# Mutations in a minibinder against endoribonuclease YbeY

The target was endoribonuclease YbeY from *Protochlamydia amoebophila*.

Target sequence: MIVIINASNEQHDLKFSLANLDAIVKEVIQKEQQTCDEVNIYFVDTATICKLHLDYFNDDTPTDCISFPMDKDENSPYKILGEIFVCPQTAIEYALSHELDPYEETTLYLVHGLLHLMGYDDLEENDFLIMKEAEIRHMTHLKKLELYIK

Starting binder sequence: MRIRIEALSDEIVRASVLDPDGRVLVSLTAPRERLRVEVPRDPETGRTRVSAIAQAEHGDIVHRVAAVAFFDADDRVLRALFARESFDRDLR

All structures and effects on binding described here were computed, and none was tested experimentally.

## Step 1: Phe70→Ser

Binder Phe70, on strand 6, rested against target Tyr56. With serine there, predicted binding was weaker, and the starting design remained the parent sequence. Ser70 made no lasting contact, probably because a small polar side chain offered the tyrosine ring little nonpolar surface.

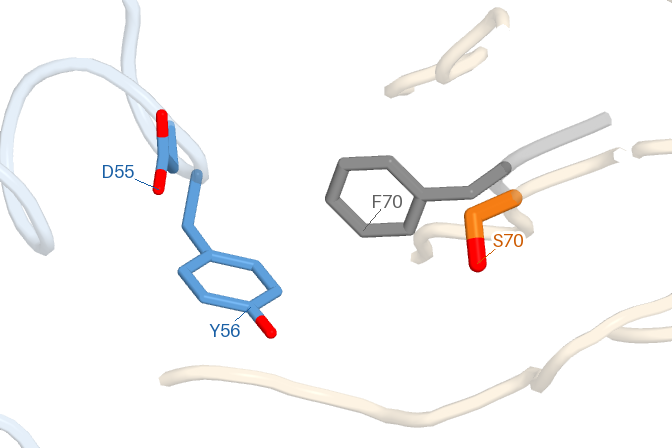
Phe70→Ser near target Asp55 and Tyr56, with the old side chain gray, the new one orange and target residues blue. Throughout, dashed lines are the polar contacts of just the one model drawn; the text follows the consensus of the predictions, so the two can differ.

## Step 2: His63→Gln

On binder strand 6, His63 hydrogen-bonded to target Asp122 and touched Phe128. Glutamine left predicted binding about the same and was not kept. It touched both residues without the hydrogen bond, while binder Ile61 gained a contact with target Phe128 that may have compensated.

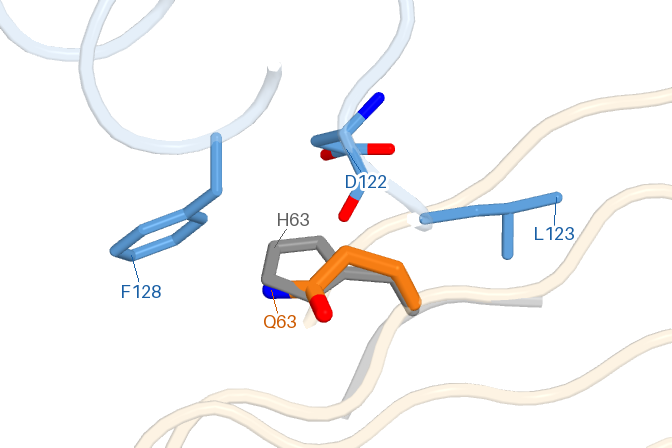
His63→Gln beside target Asp122, Leu123 and Phe128.

## Step 3: Ala83→Ser/Arg84→Phe

On binder strand 7, Ala83 nestled among target Tyr56, Phe57 and Phe68. Its neighbor Arg84 paired backbone to backbone with target Ser67, touched His116 and formed a salt bridge with Asp121. The two mutations were predicted to weaken binding and were dropped.

Ser83 kept the aromatic neighbors, and Phe84 traded the salt bridge for contact with target Pro69. Binder Ser86 lost its hydrogen bond to target Asp122 but gained a backbone bond to Asp64. Burying a hydroxyl among aromatic rings may have been costly, though neither mutation was tried alone.

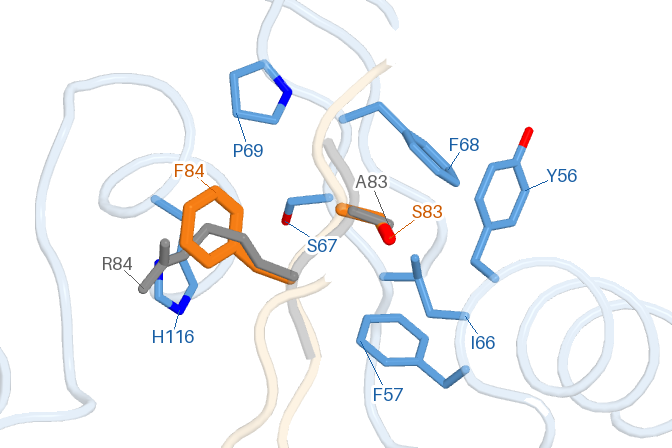
Ala83→Ser/Arg84→Phe with target Tyr56, Phe57, Ser67, Phe68, Pro69 and His116.

## Step 4: His63→Ser/Arg84→Gln

Binder His63 lay against target Asp122 and Phe128, while binder Arg84 bridged to target Asp121. Predicted binding was stronger with both replaced, and this variant became the parent sequence.

Ser63 hydrogen-bonded to both the backbone and side chain of target Asp122, and binder Ile61 met target Phe128. Gln84 gave up the salt bridge but hydrogen-bonded to target His116, while binder His58 gained a bond to target Glu125. The added hydrogen bonds plausibly helped, although each mutation's share was unresolved.

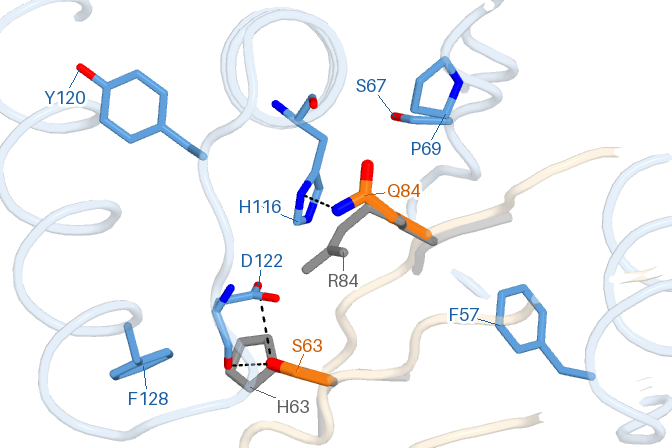
His63→Ser/Arg84→Gln with target Ser67, His116, Asp122 and Phe128.

## Step 5: Glu85→Lys/Phe87→Leu

Glu85, on binder strand 7, hydrogen-bonded to target His53 and Thr63 and leaned on Phe57. Binder Phe87 only grazed the target. Predicted binding was much weaker after these mutations, so the parent sequence stood.

The variant could not be placed reliably on the target, leaving its contacts unknown. Reversing the charge at position 85 and removing its hydrogen-bond acceptors was a likely cause, but Leu87 may have contributed.

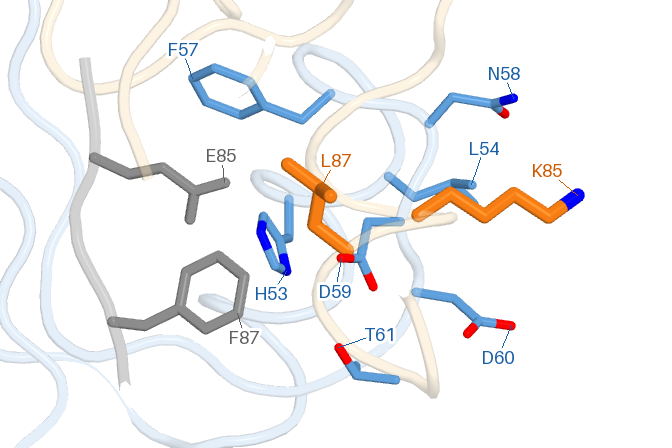
Glu85→Lys/Phe87→Leu laid onto the earlier design's pose, near target His53, Phe57 and Asp59.

## Step 6: Arg34→Tyr

In the parent sequence, binder loop residue Arg34 had no persistent target contact. Tyrosine made little difference to predicted binding and was not retained. It merely brushed target Leu123, suggesting a peripheral position.

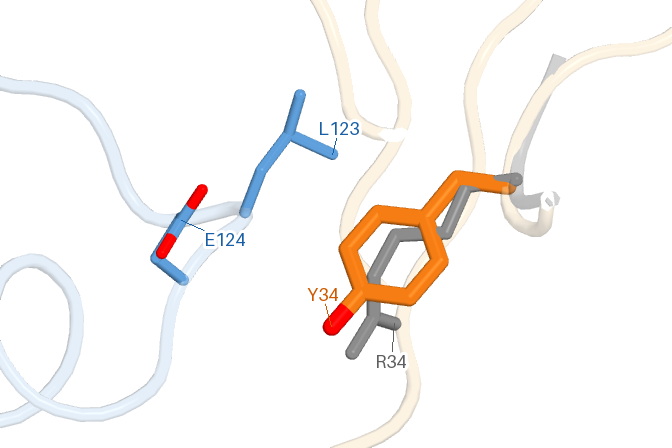
Arg34→Tyr near target Leu123 and Glu124.

## Step 7: Glu38→Tyr/Gln84→His

Binder Glu38, on strand 4, hydrogen-bonded to target Asn58, as binder Gln84 did to target His116. Together the mutations were predicted to strengthen binding, and both were carried forward.

The new rings lay against the same partners without those hydrogen bonds. His84 also reached target Pro69 and preserved the backbone pairing with Ser67. Ring packing may have helped, as might removing a negative charge near target Asp55 and Asp59, but this step could not separate the two.

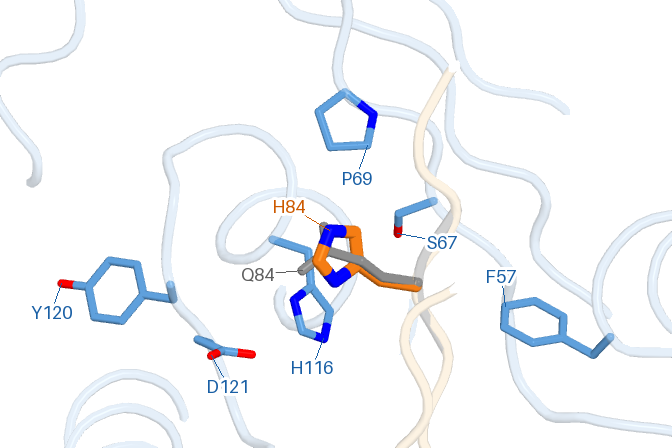
Gln84→His with target Ser67, Pro69 and His116.

## Step 8: Phe70→Ile/Glu85→Asp

Binder Phe70 contacted target Tyr56, and binder Glu85 bonded to target His53 and Thr63. Predicted binding held roughly steady with the mutations, and neither was kept.

Asp85 preserved both hydrogen bonds, suggesting that a shorter carboxylate sufficed. Binder His84 gained a bond to target His116, while binder Ser86 lost those to target His112 and Asp122. Ile70 scarcely reached Tyr56, but its nonpolar character may have suited the site better than serine had.

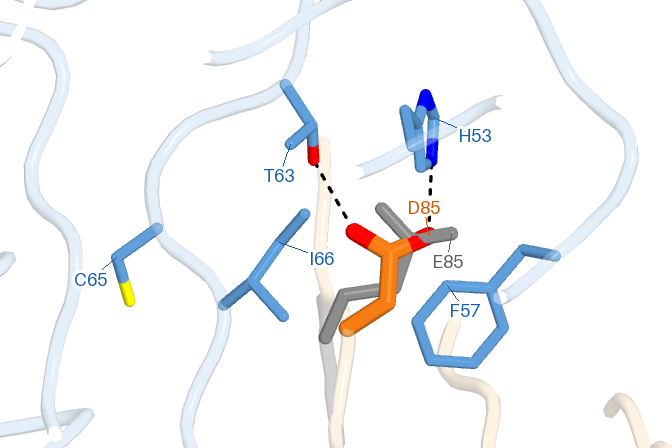
Glu85→Asp with target His53, Phe57 and Thr63.

## Step 9: Arg49→Leu/Arg79→Lys

Arg49, on binder strand 5, engaged target Asp55 through a salt bridge and a hydrogen bond to its backbone. Binder Arg79, on strand 7, skimmed target Tyr56. The pair had no clear effect on predicted binding and was set aside.

Leu49 made only faint contact, and Lys79 none that lasted. New hydrogen bonds from binder Tyr38 and Ser51 to the target backbone may have offset the loss.

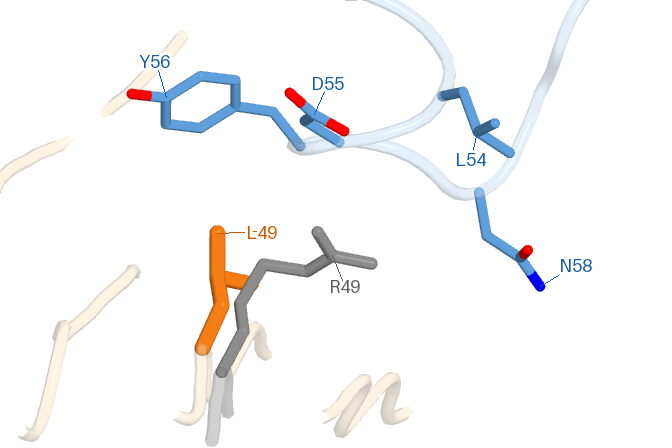
Arg49→Leu near target Leu54, Asp55, Tyr56 and Asn58.

## Step 10: Arg49→Lys/His84→Gln

Binder Arg49 paired with target Asp55, and binder His84 sat against target Pro69 and His116. Predicted binding was essentially unchanged by the mutations, and the parent sequence stayed.

Lys49 bonded to the backbone of target Leu54 and Asp55 without a salt bridge. Gln84 exchanged the Pro69 contact for a hydrogen bond to His116, possibly an even trade.

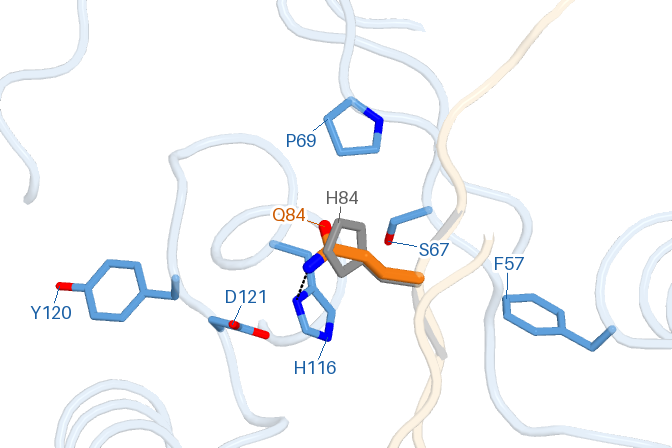
His84→Gln with target Ser67, Pro69 and His116.

## Step 11: Phe82→Arg/His84→Gln

Phe82, on binder strand 7, lightly touched target Ser67, Phe68 and Pro69, while binder His84 met target Pro69 and His116. This combination left predicted binding similar and was not adopted.

Arg82 formed a salt bridge with target Asp71, perhaps too exposed to add much, and Gln84 again bonded to His116. Tolerance of glutamine in two variants hinted that Tyr38 had mattered more in step 7, without proving it.

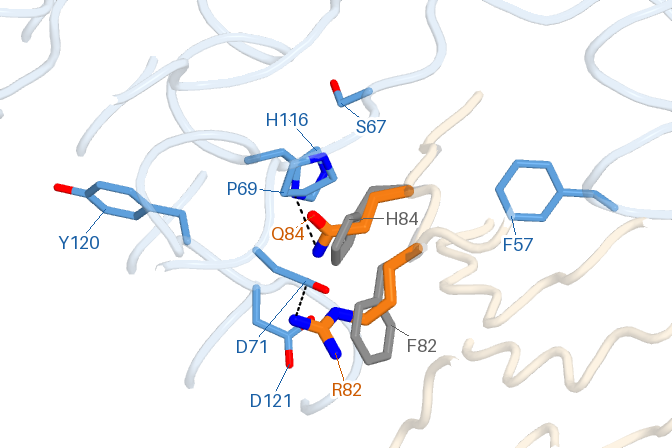
Phe82→Arg/His84→Gln with target Ser67, Pro69, Asp71 and His116.

## Step 12: Ser51→Ile

Ser51, on binder strand 5, made only glancing contact with target Asp55 and Tyr56. Isoleucine was predicted to strengthen binding and entered the parent sequence.

Ile51 settled against Tyr56, and binder Arg49 gained a hydrogen bond to the backbone of target Leu54. The larger hydrophobic side chain probably covered the tyrosine ring better, and its β-branched shape generally suits a strand.

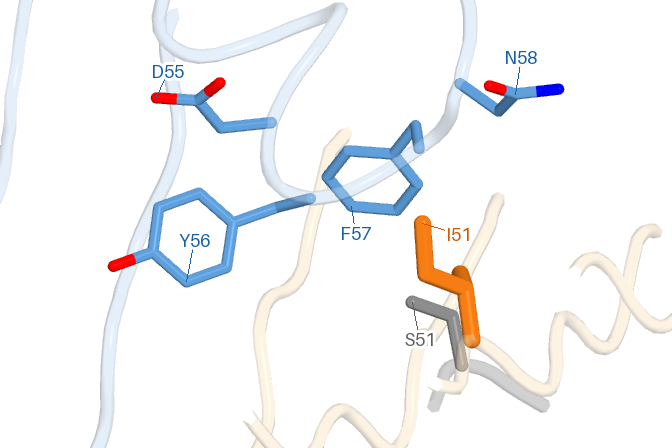
Ser51→Ile beside target Asp55, Tyr56, Phe57 and Asn58.

## Step 13: Glu85→Ile

Binder Glu85 still hydrogen-bonded to target His53 and Thr63. Predicted binding was weaker with isoleucine, which was discarded. Ile85 touched target His53, Phe57 and Ile66 but formed neither bond. Taken with the aspartate and lysine variants, this suggested that the site favored a carboxylate over nonpolar bulk or positive charge.

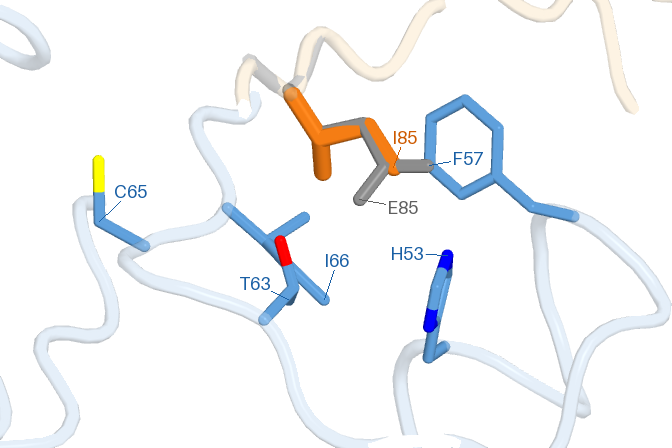
Glu85→Ile with target His53, Phe57, Thr63 and Ile66.

## Step 14: Ile53→Tyr/Arg79→Leu

Binder Ile53, on strand 5, lay against target Phe57, and binder Arg79 now hydrogen-bonded to target Tyr56. Replacing both hardly moved predicted binding, so the parent sequence was retained.

Tyr53 kept the Phe57 contact, Leu79 only grazed Tyr56, and binder Arg64 gained a hydrogen bond to target His53. Either bulky side chain at position 53 seemed able to cover Phe57.

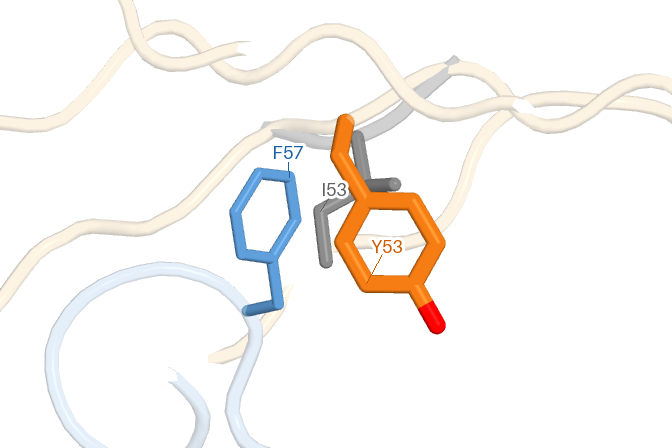
Ile53→Tyr beside target Phe57.

## Step 15: Tyr38→Phe

Binder Tyr38 rested on target Asn58. Predicted binding was comparable with phenylalanine, which was not carried forward. Phe38 made the same contact, implying that the hydroxyl was dispensable.

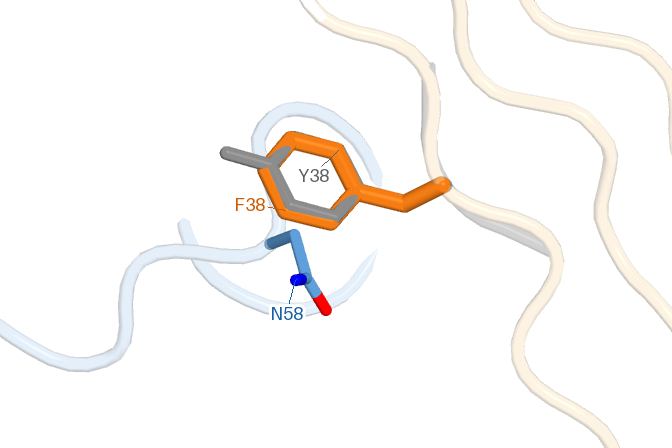
Tyr38→Phe beside target Asn58.

## Final design

The best design came from step 12 and carried Glu38→Tyr/Ser51→Ile/His63→Ser/Arg84→His. Its predicted binding was much stronger than that of the start, and its interface was modeled with confidence.

Final binder sequence: MRIRIEALSDEIVRASVLDPDGRVLVSLTAPRERLRVYVPRDPETGRTRVIAIAQAEHGDIVSRVAAVAFFDADDRVLRALFAHESFDRDLR

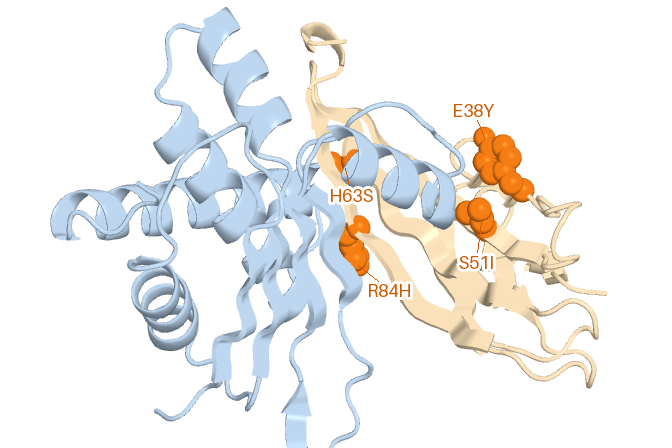
The final complex, with the target pale blue, the binder pale orange and side chains that differ from the start as orange spheres.

## What the predictions favored

The predictions favored nonpolar cover for target Tyr56, Phe57 and Phe68, supplied by binder Ile51, Ile53, Ala66, Val68, Phe70, Leu81 and Ala83. Ile51 was the only gain traced to a single mutation.

On binder strand 7, they favored a carboxylate at position 85, facing target His53 and Thr63. Histidine or glutamine suited binder position 84, beside target His116, with its backbone paired to Ser67. A small hydrogen-bonding serine at binder position 63, facing target Asp122, and an aromatic ring at binder position 38, against target Asn58, also fitted, though each arrived with another mutation. Binder positions 34, 49, 79 and 82 tolerated the replacements tried.

The changes to avoid, by these predictions, were serine at binder position 70, loss of the carboxylate at 85 (above all in Glu85→Lys/Phe87→Leu), and the combination Ala83→Ser/Arg84→Phe.